# Mutating an antibody Fv against a putative transcriptional regulator from Bacillota

The target is a putative transcriptional regulator from Bacillota, or possibly one domain of it: MQKRRNFFSACRKKKGKQKEVAKDLGISEVYVRMIENGTFNPGRDLMFKMSRYFDEPIEILFPDLYGSREKH

The starting antibody Fv is: VH: EVQLVESGGGLVRPGRSLRLSCTVSGFTLSDYMMSWVRQAPGKGLEWISFIMGKEDSYTKEYAASVKGRFTISRDDSKNIAYLQMNSLKTEDTAVYYCTRVNLEGPGSDVNTGMDVWGQGTTVTVSS VL: DIQMTQSPSSLSASVGDRVTITCRTSQDDTNVVAWYQQKPGKAPKLLIFDISKLATGVPSRFSGSGSGTVFTLTISSLQPEDFAAYYCQQLQNSQFTFGQGTRLEIK

Computed backbone of the complex, before any changes:
């Protein structure tokens, strides 16, 4: 089950508009939007690139991928 | 005129391989996500795989039913998308469609509709 | 497990009737939903994208709506060419998923 990634959205807004962040990350604006909305999951390399870019842990940016449903 | 034409279907024994091709005309393939969808005889639609465009590093995803056996790829310079199908099973028998997905929408909208479909190519896997 | 449940699975109706087909998703508020029509022996054709937007060339008697976990396709006045199979589709968790389909038949 996926939900909009609100903390990711806050981090993205601090960096700029989706178009600008997409350019910085080397991906399309719609891919940023879909990741931010929780519709797409980034691959491992992009996930870590985003973690470095936002200076935030992947667990915080993508809590739905590290959520408690199967936490053990 | 925008067209997708699938080829490479046929009759094959279980355990064998086939490669499907999707020849594209009327648009710039590198700008679009491409997808494969299949339909078993008398059944509904089942999504198989997508491959994103060049800007998104050709990111790929697969349905669980085919992951590890099927590989999607594309050659944008030839305007062709591919589906390599290995270790075929009788349940893979279906008409296989390639589709175009235009993720861009007006303003900030997301468009995930498969707006262009090929005619399909039939794959039959039987002894 | 299918995340997109379509109902009814089949429906008989007359020309001129108003018809509603429903798709339900498991609790994902960020769904992007599309609807397709498929006539026998033909490839599917996109009708509705982004929940409610008509694809090019689709007659205005088709409409889509919904939010949250429930989405509908409505045909306001059936025409003879509308007797076909209909599929909803979502994109979730980097996976496209189709509903099981609804066969709309002439009564």

The site combines helical target residues (Val30, Tyr31, Arg33, Met34 and Asn37) with loop residues at the N terminus, from Gly26 to Ser28 and from Gly38 to Asn41. At the start, the heavy chain covers residues between Ile27 and Met34, along with Phe40, while the light chain mainly meets the N terminus and the stretch from Asn37 to Asn41.

Antibody residues are labelled heavy or light and numbered sequentially along each chain; all others are the target's. Each variant is made from, and compared with, the best design so far, called the reference. All structures and effects on binding described here are computed rather than measured.

Variant 1. Light p.Ser94Leu is predicted to diminish binding sharply. In CDR-L3, light Ser94 makes a backbone-to-backbone hydrogen bond with Thr39 and also bonds to the backbone of Asn41. The variant cannot be placed reliably on the target, perhaps because leucine has no polar group to offer Asn41.

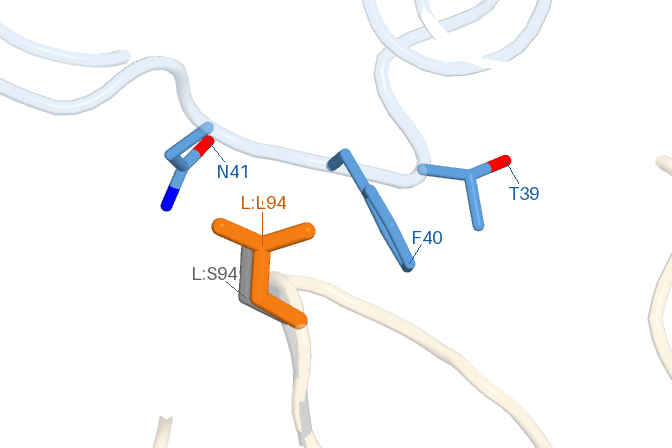
Light p.Ser94Leu is overlaid on the reference pose near target Thr39, Phe40 and Asn41, with the old side chain gray, the new one orange and target residues blue. In every panel, a dashed line is a polar contact in that particular model; the text counts only contacts that most of the models share.

Variant 2. Light p.Asn93Glu is expected to hurt. Light Asn93 hydrogen-bonds to Gln2 and Asn41 and pairs its backbone with that of Thr39. Glutamate is longer, charged and lacks a side-chain donor, which could upset these bonds, though its modelled position is too uncertain to tell.

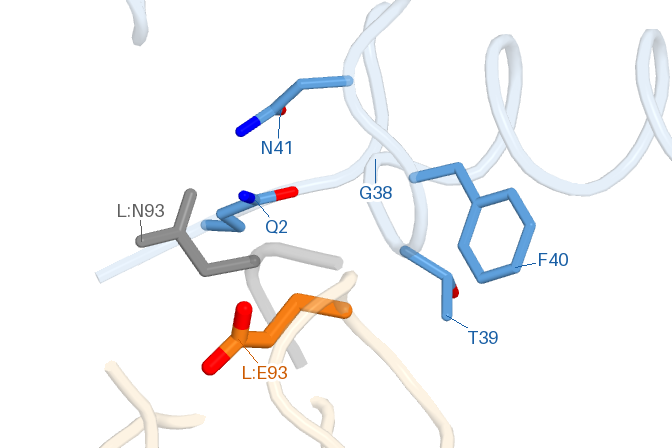
Light p.Asn93Glu is overlaid on the reference pose near target Gln2, Thr39 and Asn41.

Variant 3. Light p.Ser94Asn is predicted to boost binding and becomes the reference. The backbone bond to Thr39 goes, but asparagine keeps the bond to the Asn41 backbone and rests against Phe40 and Asn41. Its amide seems to preserve serine's polar role while adding contact surface.

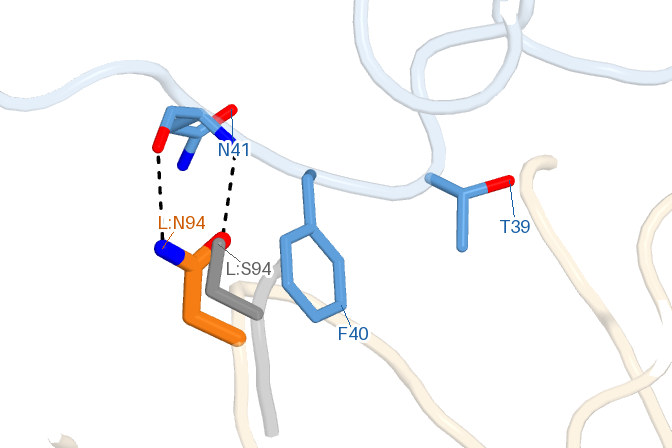
Light p.Ser94Asn is shown with target Thr39, Phe40 and Asn41.

Variant 4. Heavy p.Ser108Tyr + light p.Asp29Trp leaves predicted binding about the same, so neither mutation is kept. Heavy position 108, previously without a stable contact, gains a backbone hydrogen bond to Asn37. Light Asp29 lies against Gln2 and Lys3, whereas tryptophan only grazes Met1. A gain and a loss may cancel, or both may matter little.

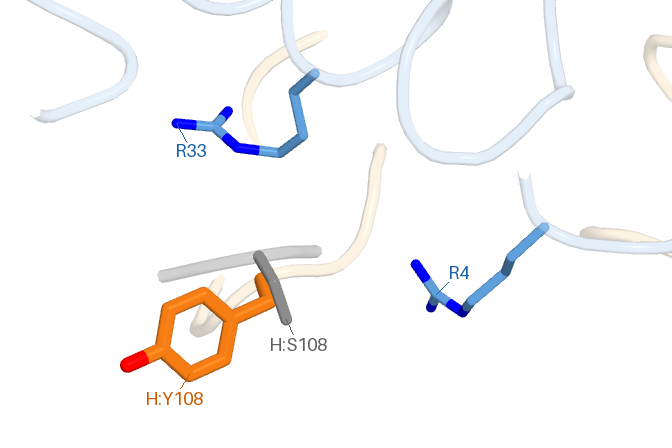
Heavy p.Ser108Tyr is shown with target Arg4 and Arg33.

Variant 5. For light p.Asp29Thr the predicted effect is positive, and the mutation is carried forward. This CDR-L1 position gives up Gln2 and Lys3 and finds no lasting replacement. Elsewhere, light Gln92 gains a hydrogen bond to the Gly38 backbone, while light Asn93 loses its bond to Asn41. The benefit therefore looks indirect, perhaps arising from how the neighbouring CDR-L3 settles.

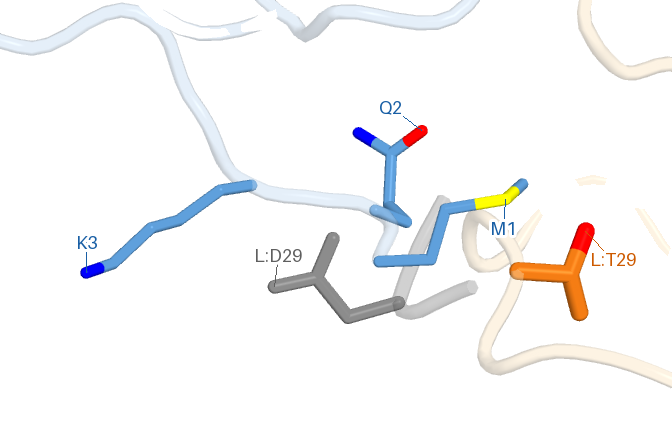
Light p.Asp29Thr is shown with target Met1, Gln2 and Lys3.

Variant 6. Light p.Asn94Gln is expected to hurt badly. In the reference, light Asn94 touches Phe40 and bonds to the Asn41 backbone; with glutamine, no dependable arrangement emerges. The same amide now sits one methylene farther out, which suggests that reach matters here as well as polarity.

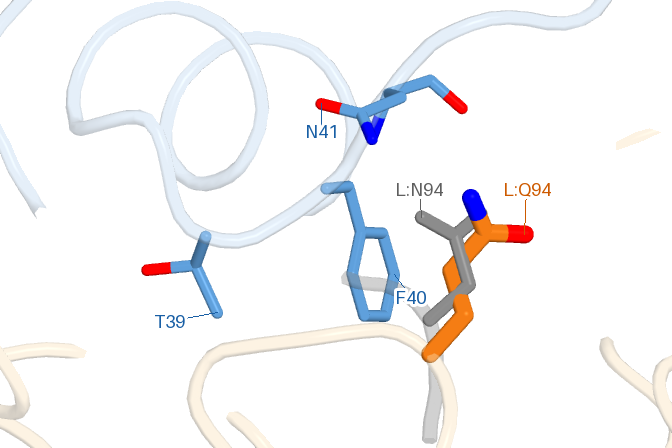
Light p.Asn94Gln is overlaid on the reference pose near target Thr39, Phe40 and Asn41.

Variant 7. Light p.Asn94Ser, a return to the starting residue, has a strongly negative predicted effect. Serine recovers its backbone bond to Thr39 and still bonds to Asn41, but the Phe40 contact disappears, as does the bond from light Gln92 to Gly38. Asparagine may thus help seat the surrounding loop, and it stays.

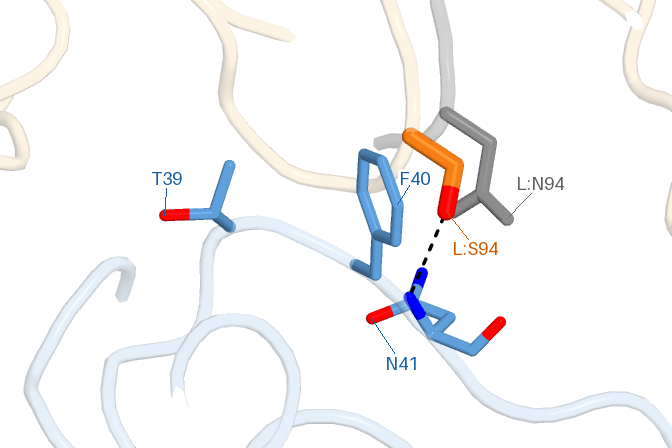
Light p.Asn94Ser is shown with target Thr39, Phe40 and Asn41.

Variant 8. Heavy p.Asp56Leu is predicted to diminish binding greatly. In CDR-H2, heavy Asp56 hydrogen-bonds to both the backbone and side chain of Ser28, and sits against Ser28 and Tyr31. Leucine has a similar branched shape, but its side chain cannot form those bonds, a plausible reason why the variant finds no convincing fit.

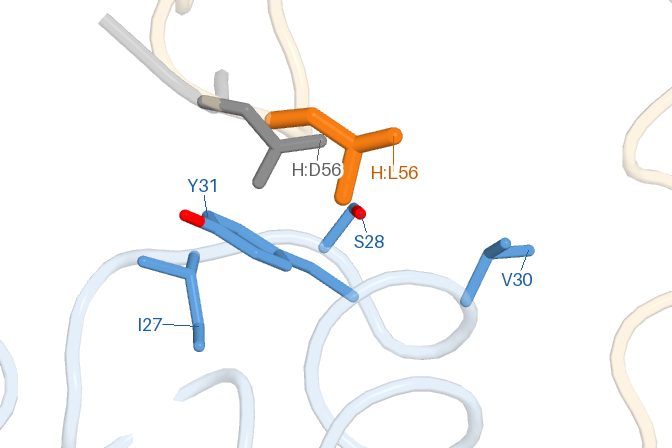
Heavy p.Asp56Leu is overlaid on the reference pose near target Ile27, Ser28, Val30 and Tyr31.

Variant 9. Heavy p.Asp56Gly + heavy p.Leu103Pro is expected to hurt severely. Glycine removes the carboxylate that holds Ser28, while proline replaces a leucine lying on Val30 and Met34 and constrains the CDR-H3 backbone. The resulting complex is too uncertain to interpret, and either mutation or both could be responsible.

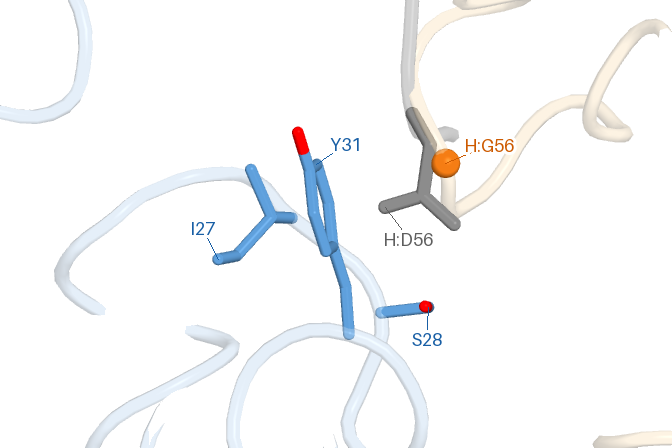
Heavy p.Asp56Gly is overlaid on the reference pose near target Ile27, Ser28 and Tyr31.

Variant 10. With light p.Asn93Lys, the predicted effect is negative. The backbone pairing with Thr39 survives, but light Gln92 loses its bond to Gly38. Since both charges fare worse than asparagine here, the longer side chain is a likelier problem than the sign of the charge.

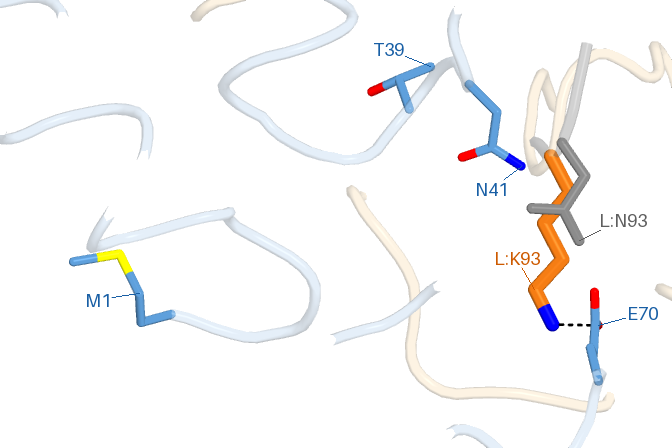
Light p.Asn93Lys is shown with target Met1, Thr39, Asn41 and Glu70.

Variant 11. Heavy p.Asp109Gly + light p.Leu91Gly is expected to help, and both mutations enter the reference. Heavy Asp109 has no consistent contact, and its replacement just brushes Val30 and Arg33. Light Leu91 presses on Thr39 and Phe40, which glycine scarcely reaches, but light Val32 and light Gln92 now close onto Thr39. Removing bulk may let these neighbours approach, although neither mutation can be credited alone.

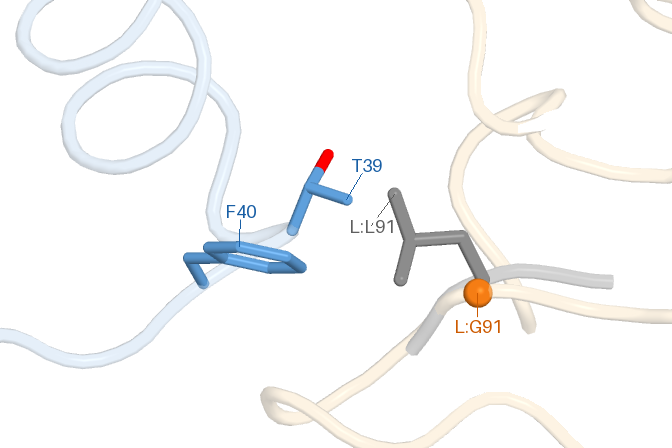
Light p.Leu91Gly is shown with target Thr39 and Phe40.

Variant 12. Heavy p.Glu55Leu has an essentially neutral predicted effect and is not retained. Both side chains lie against Ile27 and Ser28. This contact apparently does not need a carboxylate, in contrast to the predicted sensitivity of heavy Asp56 next door.

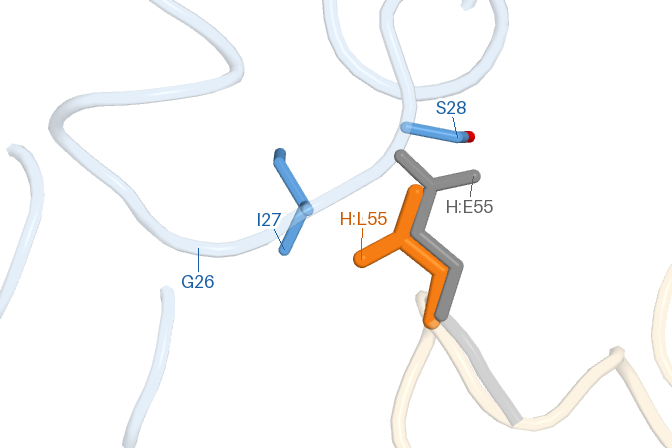
Heavy p.Glu55Leu is shown with target Gly26, Ile27 and Ser28.

Variant 13. Light p.Asn93His is predicted to diminish binding. The backbone pairing with Thr39 again holds. Light Thr30 gains a backbone hydrogen bond to Gln2 but loses its bond to Thr39, and light Gln92 lets go of Gly38. The ring may disturb its neighbours, consistent with a preference for the more compact asparagine.

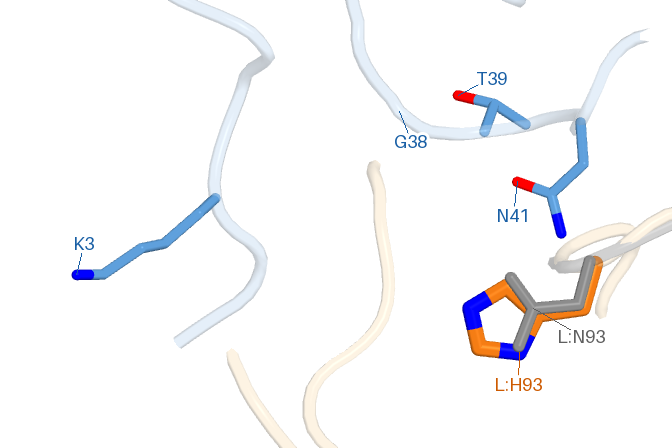
Light p.Asn93His is shown with target Lys3, Gly38, Thr39 and Asn41.

Variant 14. Heavy p.Ser108Ala is expected neither to help nor to hurt, and the reference stands. By now heavy Ser108 hydrogen-bonds to Arg33 through its backbone. Alanine does the same, so the hydroxyl appears dispensable.

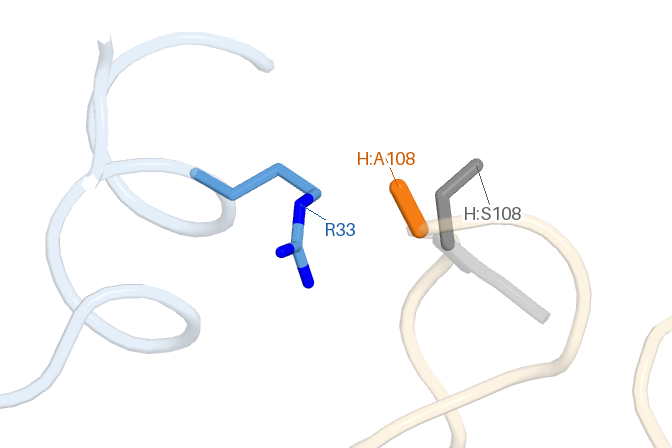
Heavy p.Ser108Ala is shown with target Arg33.

Variant 15. Heavy p.Ser108Glu + light p.Phe96Met makes little difference to predicted binding and is set aside. Glutamate keeps the backbone bond to Arg33, with no salt bridge appearing. Light Phe96 contacts Phe40, while methionine has no persistent partner. That aromatic contact may be minor, unless the glutamate offsets its loss.

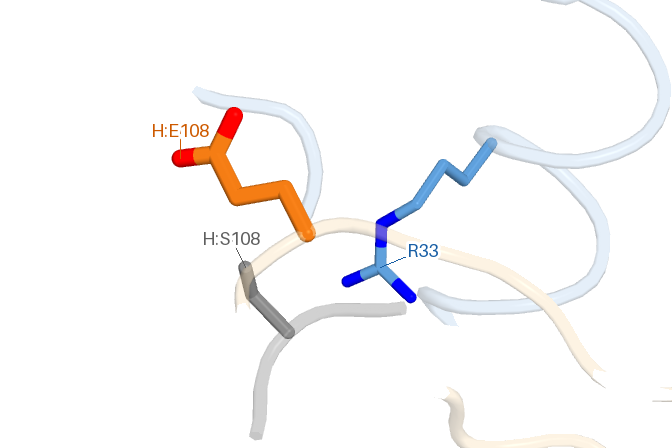
Heavy p.Ser108Glu is shown with target Arg33.

Variant 16. For heavy p.Met52Ile, the predicted effect is strongly negative. Heavy Met52 in CDR-H2 nestles against Tyr31, whereas isoleucine only skims Tyr31 and Phe40. Both residues are hydrophobic, so shape probably decides: the shorter, beta-branched isoleucine lacks methionine's flexible reach.

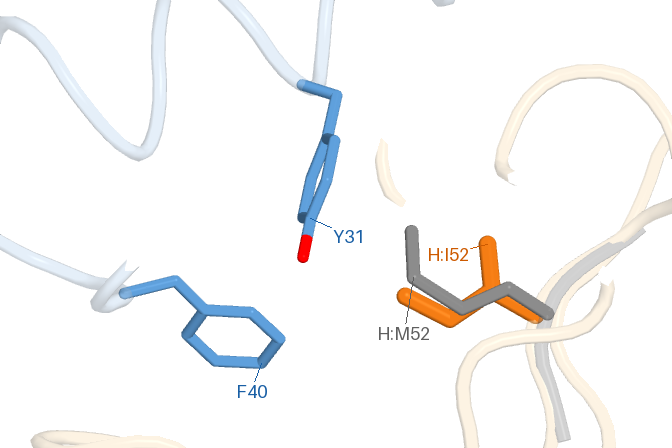
Heavy p.Met52Ile is shown with target Tyr31 and Phe40.

Variant 17. Light p.Val32Ser is expected to hurt. Light Val32 in CDR-L1 leans on Thr39, and serine maintains no contact with the target. The smaller, polar side chain probably leaves a gap where valine supplies nonpolar surface.

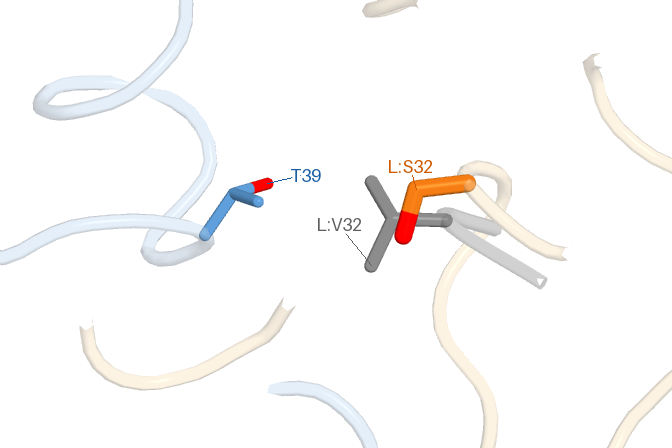
Light p.Val32Ser is shown with target Thr39.

The best design overall is variant 11, which carries heavy p.Asp109Gly + light p.Asp29Thr + light p.Leu91Gly + light p.Ser94Asn. Together these mutations are predicted to boost binding greatly over the start, although the modelled interface carries only moderate confidence.

Its sequence is: VH: EVQLVESGGGLVRPGRSLRLSCTVSGFTLSDYMMSWVRQAPGKGLEWISFIMGKEDSYTKEYAASVKGRFTISRDDSKNIAYLQMNSLKTEDTAVYYCTRVNLEGPGSGVNTGMDVWGQGTTVTVSS VL: DIQMTQSPSSLSASVGDRVTITCRTSQDTTNVVAWYQQKPGKAPKLLIFDISKLATGVPSRFSGSGSGTVFTLTISSLQPEDFAAYYCQQGQNNQFTFGQGTRLEIK

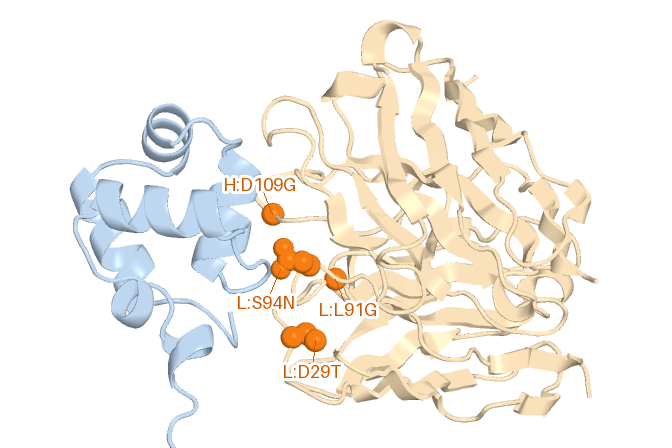
The whole final complex is shown with the target pale blue, the antibody pale orange and the side chains that differ from the start as orange spheres.

For this target, the predictions favor a light chain that fits closely along the loop from Gly38 to Asn41 and hydrogen-bonds to its backbone. Light Gln92 bonds to Gly38, light Asn93 to Thr39 and light Asn94 to Asn41, while light Thr30 and the nonpolar light Val32 also hold Thr39. Asparagine is the preferred residue among those tried at light 93 and 94. Glycines at light 91 and heavy 109 are favored as a pair, and threonine is preferred to aspartate at light 29 despite making no lasting contact.

On the heavy chain, the predictions favor a short hydrogen-bond acceptor, aspartate, at position 56 facing Ser28, and a flexible methionine at position 52 against Tyr31. Heavy Met33 and heavy Phe50 cover Phe40, and heavy Leu103 and heavy Val110 cover the helix around Met34, though none of these four is tested alone. Heavy 55 and 108 appear tolerant of change. The changes to avoid, on these predictions, are larger or charged residues at light 93, leucine, glutamine or serine at light 94, serine at light 32, isoleucine at heavy 52 and loss of the hydrogen-bonding side chain at heavy 56.